User: My target is a bacterial GIY-YIG domain-containing protein, possibly just one domain of it. Where does my antibody Fv sit on it?

Target: MPSRRSVWVYILASRTRVLYTGVTNNIERRLNEHREGAPGSFTARYRARRLVHLEEYPNARDAIAREKQIKAWRREKKRALIEAENPEWRDLAAPEAER

Starting Fv: VH: DVQLQESGPSLVKPSQTLSLTCSVTGDSISNSAWSWIRKFPGNRLEYMGYVPFENLTAYNPSLKSRISITRDTSKNQYYLDLNSVTTEDTATYYCANSILDYWGQGTLVTVSA VL: DIVLTQSPATLSVTPGNSVSLSCRASQSVGNKLHWYQQKSHESPRLLIKAASERESGIPSRFSGSGSGTDFTLSINSVETEDFGMYFCQQSTTRSKTFGGGTKLEIK

A model of the two together, with the target as the first chain:
């Protein structure tokens, strides 16, 4: 069977629900980069560090197409996507005790 | 290429914790997310959960109070702990990658007094 | 949770004939519906991904169709090696779900 690695489409939110959509082949490294916050980056400027939505794809092409689709949506549609599985806007990457 | 192998006890007593190991060869477990699935006697499959890294897990809601999936990247292994088992947890347990196209051979675990 | 209902539970077929297996989702899963075969004493084997994309190495007699809530796995001219269990699986949620399975057996 062919080898596959996951590609992830994700949404980060600030405490005031400013949203960032991204795509990565290494979700752990990418989340750490966002939390460390390069100066001038969108997620550092708006403190968008909470992982509120996550989708998994078997290849980059499908994940990139989905990320572009989500980026084009109005805020209310992004909110509906998030709330379908995460109505409390919990940080999916936080330890259980901090949820 | 990527190969997965389940290991652990084949017999566990009720109320104990079922602990299984998946050993992965052919790739680093840091490059993907990894799952546990089980098949009950009667051929029903149940997705149990997955781990991309230690803080980002998702569990089947029916198991959430009893399940833990962890990993050890230095050993290239990931683990299942299922607490407070009953005879209804008797099943063949599989490890698999999270997109479910690579599977281990499966290991039968019987829960019996 | 998304429930996948497979029908029929058991399907008896004479080799050489064609069959269709149904999977219905309780809510839309788009095209994130996948089909697996499991023969006795084997691990599940991915047949069809994304509703209709045949996995590499899967014979062309297998095909998938559907989107949203209604999905079909078709097997043209069933061969004796095709008997076993068939499962659909959805991946729209992080905690994925499987259908209850269809047993394909010789008539």
């Amino acid at each position: 069977m062919p080898s596959r690695r996951s590609v992830w489409v994700y949404i980060l939110a600030s405490r005031t629900r400013v949203l960032y959509t991204g795509v990565t082949n290494n979700i752990e490294r990418r989340l750490n980069e966002h939390r460390e916050g390069a100066p001038g980056s969108f997620t550092a400027r708006y403190r968008a560090r909470r992982l509120v939505h996550l989708e998994e794809y078997p290849n980059a092409r499908d994940a990139i197409a989905r990320e572009k689709q989500i980026k084009a949506w109005r805020r209310e549609k992004k909110r509906a996507l998030i709330e379908a599985e995460n109505p409390e806007w919990r940080d999916l990457a936080a330890p259980e005790a901090e949820r | 290429d990527v190969q997965l192998q389940e290991s652990g006890p084949s017999l566990v007593k009720p109320s104990q914790t079922l602990s299984l190991t998946c050993s992965v060869t052919g790739d680093s477990i840091s490059n993907s997310a990894w799952s546990w699935i089980r098949k009950f006697p009667g051929n029903r499959l149940e997705y149990m959960g997955y781990v991309p890294f230690e803080n980002l897990t998702a569990y089947n809601p029916s198991l959430k109070s009893r399940i833990s999936i962890t990993r050890d990247t230095s050993k290239n292994q990931y683990y299942l702990d299922l607490n407070s088992v009953t005879t209804e947890d008797t099943a063949t347990y599989y490890c698999a990658n999270s997109i479910l196209d690579y599977w281990g051979q499966g290991t039968l675990v019987t829960v019996s007094a | 949770d998304i429930v996948l209902t497979q029908s029929p539970a058991t399907l008896s077929v004479t080799p050489g004939n064609s069959v269709s297996l149904s999977c219905r989702a309780s809510q839309s899963v788009g095209n994130k519906l996948h089909w697996y075969q499991q023969k006795s004493h084997e691990s599940p084997r991915l047949l069809i991904k994304a509703a209709s994309e045949r996995e590499s190495g899967i014979p062309s007699r297998f095909s998938g169709s559907g989107s949203g809530t209604d999905f079909t796995l078709s097997i043209n001219s069933v061969e004796t090696e095709d008997f076993g269990m068939y499962f659909c699986q959805q991946s729209t949620t992080r905690s994925k779900t499987f259908g209850g399975g269809t047993k394909l057996e010789i008539k």

Expert: The modelled site combines a hydrophobic patch around Trp8, Ile27 and Leu54 with charged residues, including Arg4, Arg5, Glu28, Glu56 and Glu85. Antibody residues are marked VH or VL and numbered sequentially along each chain; unmarked residues are the target's. All structures and outcomes here are computed predictions, untested by experiment.

User: What does VL R94N do?

Expert: It is predicted to destabilize the complex relative to the starting Fv, which remains the reference, meaning the best design so far. In CDR-L3, asparagine keeps the backbone hydrogen bond to Glu85 but loses arginine's packing against Leu54 and Leu92, probably because it is too short.

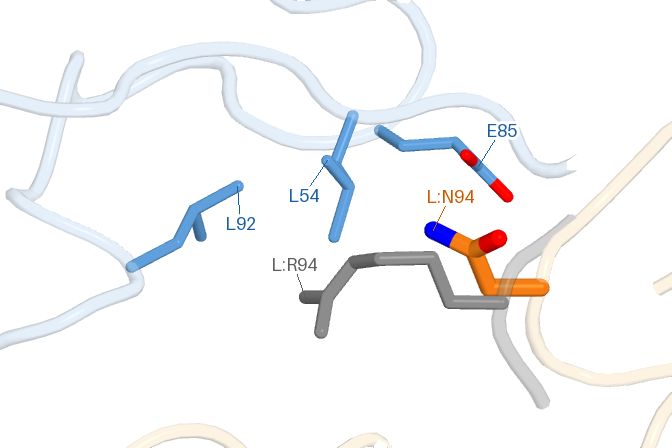
VL R94N beside Leu54, Glu85 and Leu92, with the old side chain gray, the new one orange and target residues blue. The close-ups each come from a single predicted structure, whose polar contacts are dashed; the text counts only contacts that most of the models share.

User: And VH S30H, in CDR-H1?

Expert: Predicted stability is about the same. Serine only grazes Asn26, and histidine finds no lasting partner. The salt bridge from VH Asp27 to Arg5 also disappears, at no evident cost.

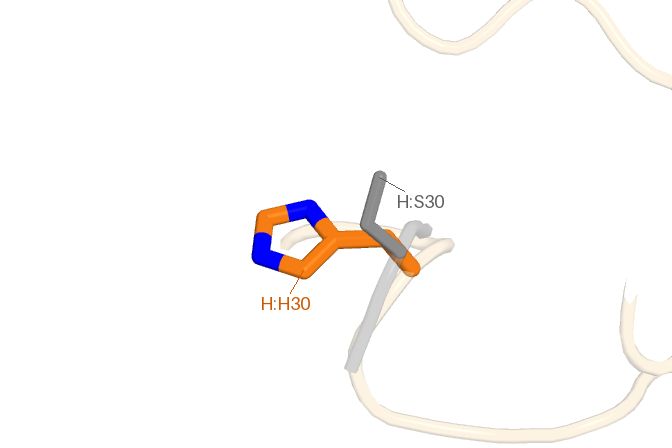
VH S30H, with no target residue close enough to draw.

User: What about VH S98F?

Expert: This candidate is predicted to destabilize the complex greatly. The CDR-H3 serine hydrogen-bonds to Ser6 and Glu56, whereas phenylalanine presses against both and Tyr57. Covering polar groups with a ring that cannot replace those bonds is a likely penalty.

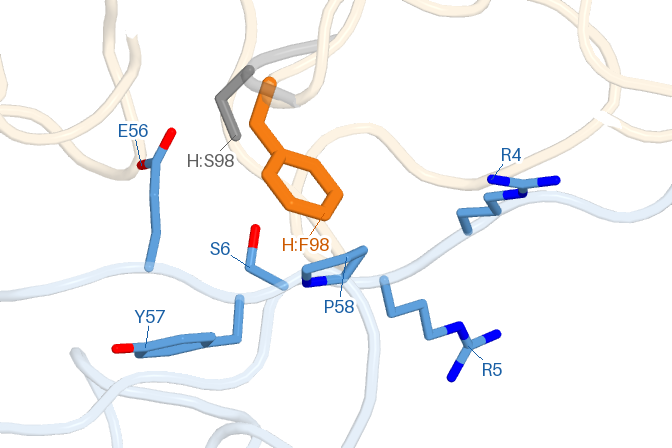
VH S98F among target residues including Ser6, Glu56 and Tyr57.

User: How does VH P52L fare?

Expert: It is predicted to stabilize the complex and becomes the reference. In CDR-H2, proline rests against Trp8, while leucine reaches Ile27 too, plausibly filling the hydrophobic patch better. Nearby contacts shift: VH Asn31 moves from Arg5 to Asn26, VH Tyr50 leaves Trp8, and VH Leu56 leaves Ile27.

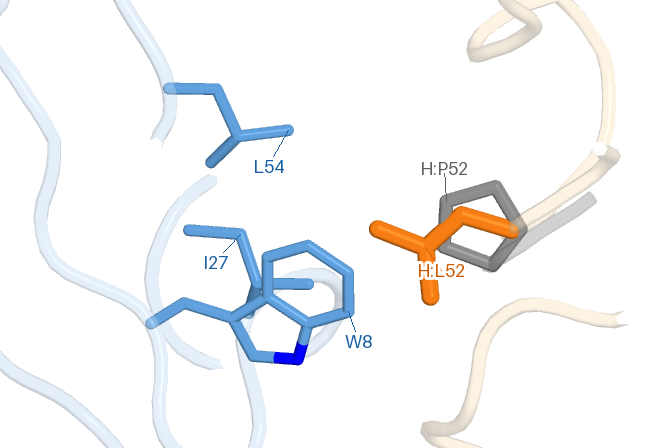
VH P52L with Trp8, Ile27 and Leu54.

User: What happens with VH G26K?

Expert: The prediction is essentially unchanged. Neither glycine nor lysine steadily touches the target from this CDR-H1 position, so the added charge has no apparent partner there.

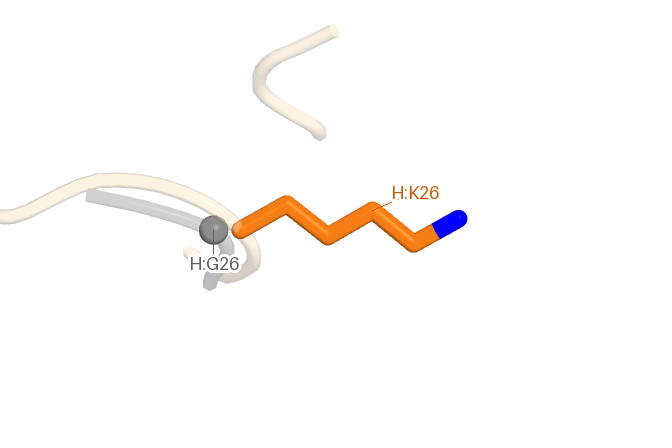
VH G26K, with the old binder overlaid on the new pose and no target residue in range.

User: And VH F53W?

Expert: This substitution is predicted to destabilize the complex. The CDR-H2 phenylalanine lies against Ile27, Glu28, Leu31 and Ala93. Tryptophan gains a hydrogen bond to Glu28 and contact with Asn32 but gives up Ile27, suggesting that the polar gains do not repay a poorer hydrophobic fit.

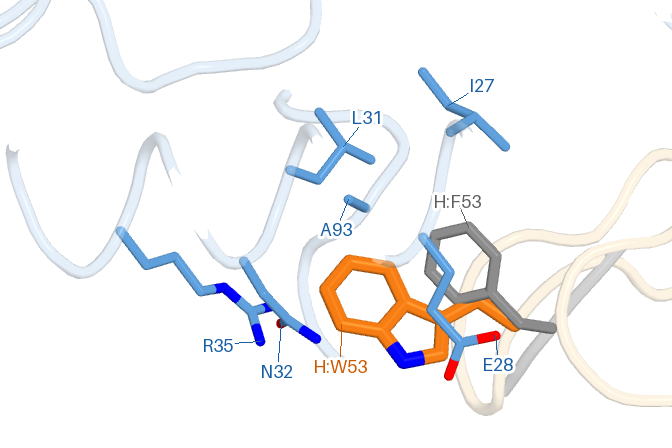
VH F53W with Ile27, Glu28, Leu31, Asn32, Arg35 and Ala93.

User: What does VH N55G do?

Expert: It leaves predicted stability much as it was. Asparagine in CDR-H2 contacts Ala94 and Pro95 and makes a backbone hydrogen bond with Arg99, while glycine merely brushes them. Those loop contacts seem to contribute little overall.

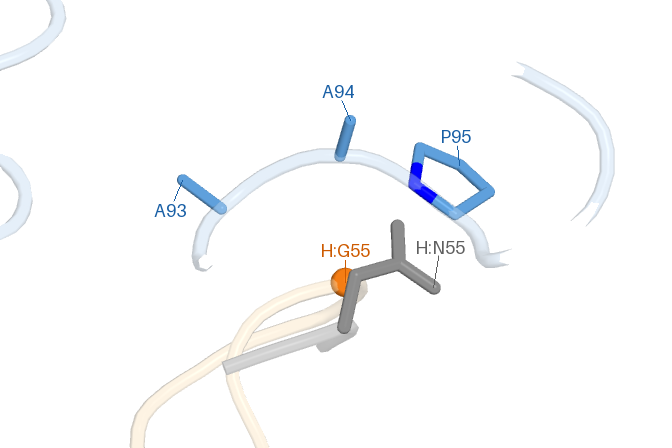
VH N55G beside Ala93, Ala94 and Pro95.

User: How about VH S98Y?

Expert: Tyrosine is predicted to destabilize the complex. It lies against Trp8 and Glu56 but loses both of serine's hydrogen bonds. Its hydroxyl presumably sits too far from the backbone to take over.

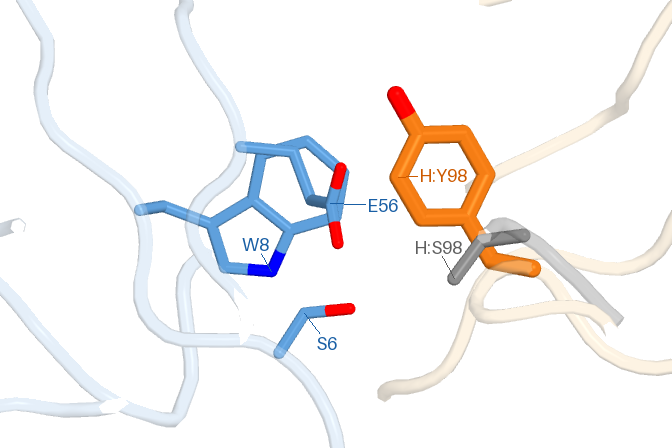
VH S98Y with Ser6, Trp8 and Glu56.

User: And VL T92H?

Expert: No real change in stability is predicted. The CDR-L3 threonine only skims Glu85, so little seems lost when histidine makes no consistent contact.

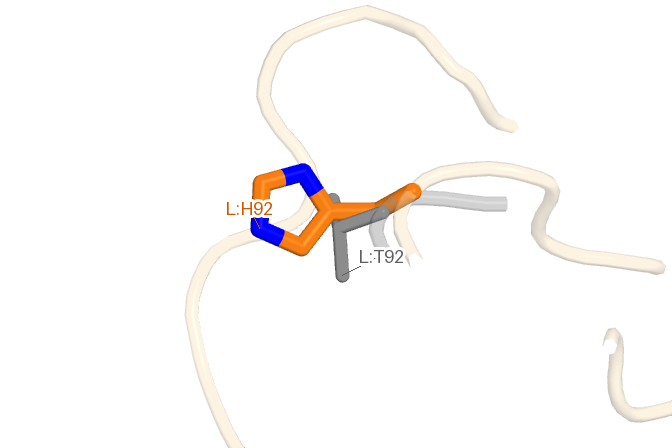
VL T92H, with no target residue near enough to show.

User: What comes of VH G26L?

Expert: This candidate is predicted to be about as stable as the reference. Leucine, like glycine, stays off the target. A backbone hydrogen bond appears between VH Asp1 and Met1, while VL Lys32 loses its hydrogen bond to Tyr57.

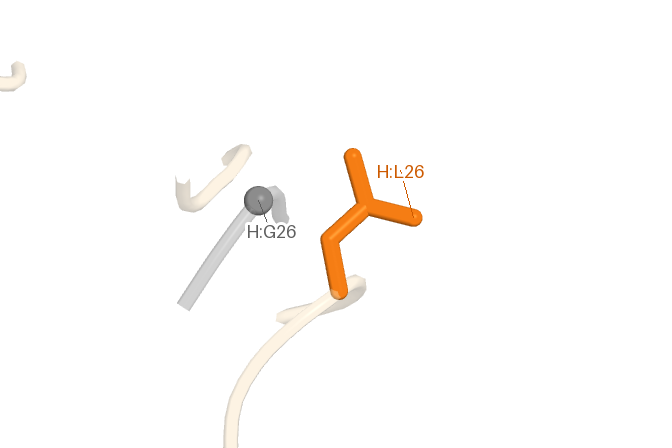
VH G26L, with no target residue in drawing range.

User: And VH I99L?

Expert: It is predicted to stabilize the complex, and joins VH P52L in the reference. Before the swap, this CDR-H3 isoleucine packs only against Pro58; leucine also meets Arg4 and Glu56. The two are the same size, so different branching probably improves the fit. VH Ser32 also gains a hydrogen bond to Arg5.

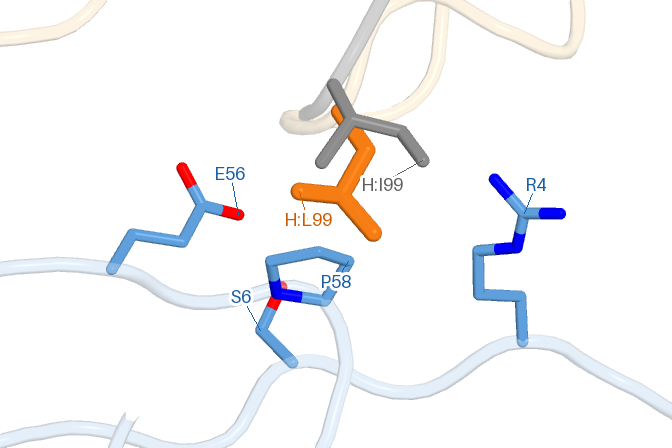
VH I99L with Arg4, Ser6, Glu56 and Pro58.

User: What about VH S32H?

Expert: The predicted effect is neutral. In CDR-H1, histidine trades serine's hydrogen bond to Arg5 for packing against it. That may offset the lost bonds, which include VH Asp27's salt bridge to Arg5.

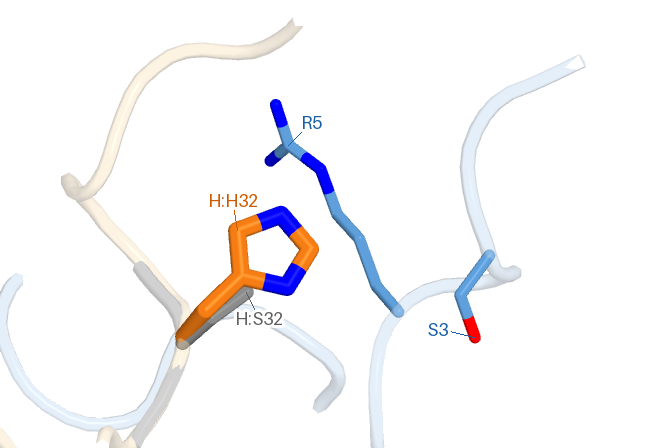
VH S32H near Ser3 and Arg5.

User: How does VH D101E compare?

Expert: Modelled stability holds level. Glutamate preserves this CDR-H3 position's salt bridge to Arg4, and its longer side chain packs there too, while VH Leu99 loses its own Arg4 contact.

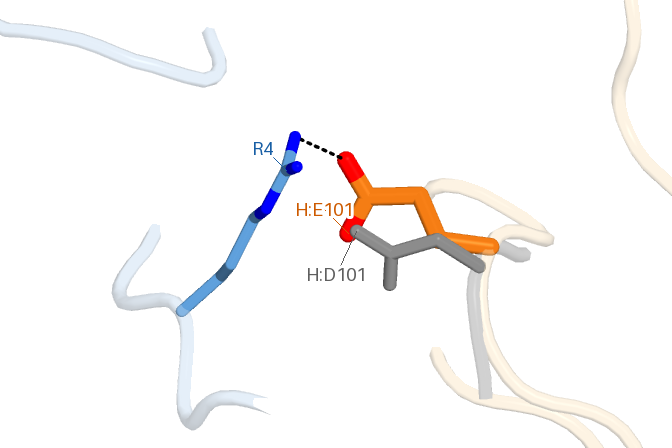
VH D101E beside Arg4.

User: And VL S95G?

Expert: It is predicted to destabilize the complex severely. Direct contacts do not explain this, since serine hardly reaches Glu85 and glycine has no steady partner. Glycine may loosen CDR-L3 and shift the interface, which would fit VH Leu56 losing Leu51 and Ala93, and VH Ser32 losing Arg5.

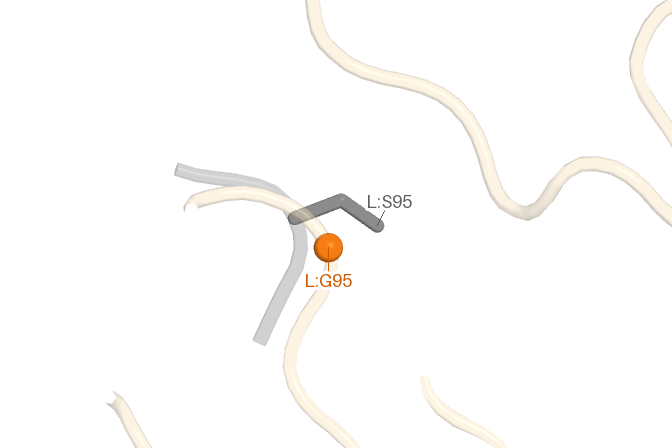
VL S95G, with no target residue close enough to appear.

User: What does VH S98T do?

Expert: Threonine is predicted neither to stabilize nor to destabilize the complex appreciably. It loses the hydrogen bond to Ser6, keeps the one to Glu56, and packs against Trp8 and Glu56. Together with the aromatic substitutions, this suggests the position needs a small side chain that can bond to Glu56.

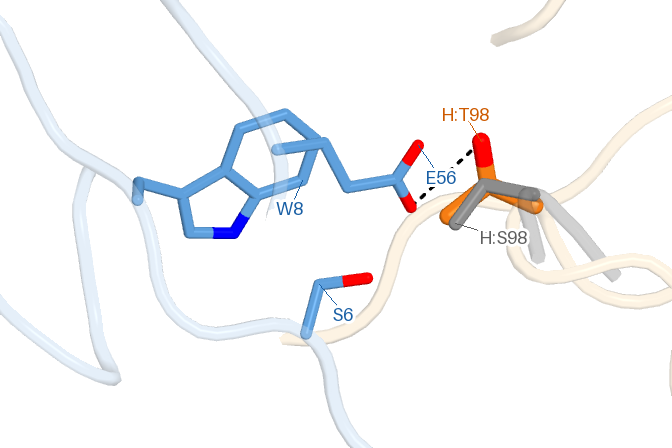
VH S98T with Ser6, Trp8 and Glu56.

User: How about VH S28T?

Expert: It makes little predicted difference. Both residues only graze Arg5 from CDR-H1, so the extra methyl group apparently finds nothing to fill.

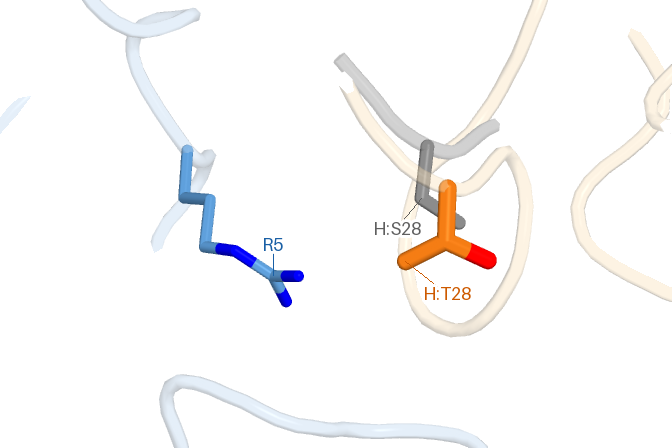
VH S28T near Arg5.

User: And VH D101S?

Expert: Predicted stability stays near the reference's. Serine gives up the Arg4 salt bridge, instead touching Ser3 and hydrogen-bonding to its backbone. Arg4 finds new partners in VH Val2, VH Gly26 and VH Asp27, which may compensate.

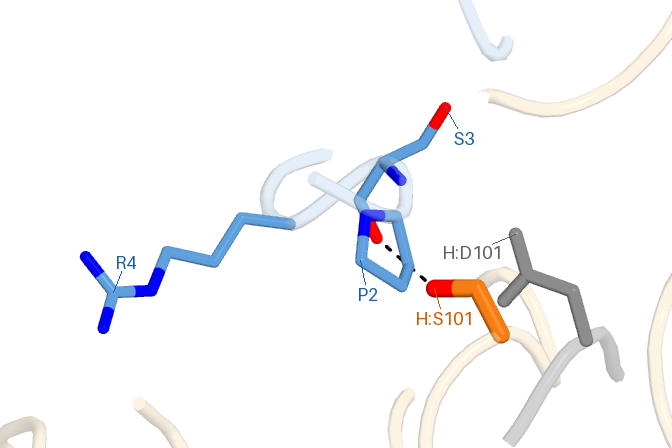
VH D101S with Pro2, Ser3 and Arg4.

User: Which design is best overall?

Expert: The one carrying just VH P52L and VH I99L. Together they are predicted to stabilize the complex greatly over the start, and the interface is modelled with confidence.

Final Fv: VH: DVQLQESGPSLVKPSQTLSLTCSVTGDSISNSAWSWIRKFPGNRLEYMGYVLFENLTAYNPSLKSRISITRDTSKNQYYLDLNSVTTEDTATYYCANSLLDYWGQGTLVTVSA VL: DIVLTQSPATLSVTPGNSVSLSCRASQSVGNKLHWYQQKSHESPRLLIKAASERESGIPSRFSGSGSGTDFTLSINSVETEDFGMYFCQQSTTRSKTFGGGTKLEIK

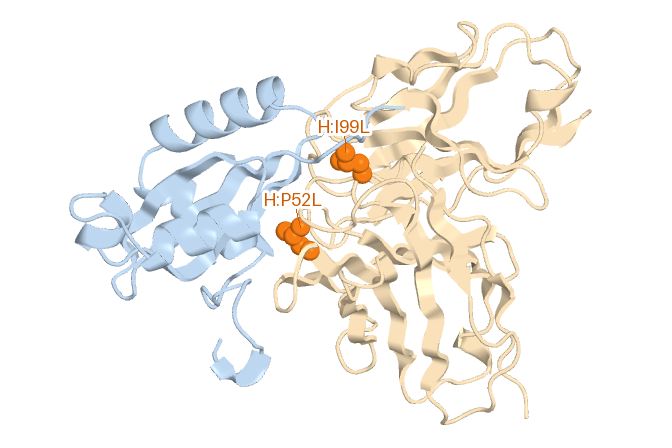
The whole complex, with the target pale blue, the binder pale orange, and VH P52L and VH I99L as orange spheres.

User: So what does this target want from a binder?

Expert: The predictions favor well-fitted hydrophobic side chains: VH Leu52 against Trp8 and Ile27, VH Phe53 against Leu31 and Ala93, and VH Leu99 against Arg4, Glu56 and Pro58. They also favor a small hydroxyl side chain at VH position 98 for Glu56, and the long VL Arg94 across Leu54 and Leu92. Salt bridges to Arg4, Arg5, Glu28 and Glu56 accompany this packing, though the acid at VH position 101 is replaceable.

They disfavor aromatic rings at VH position 98, tryptophan at VH position 53, asparagine at VL position 94 and glycine at VL position 95. The substitutions tried in CDR-H1, at VH position 55 and at VL position 92 offer no predicted gain.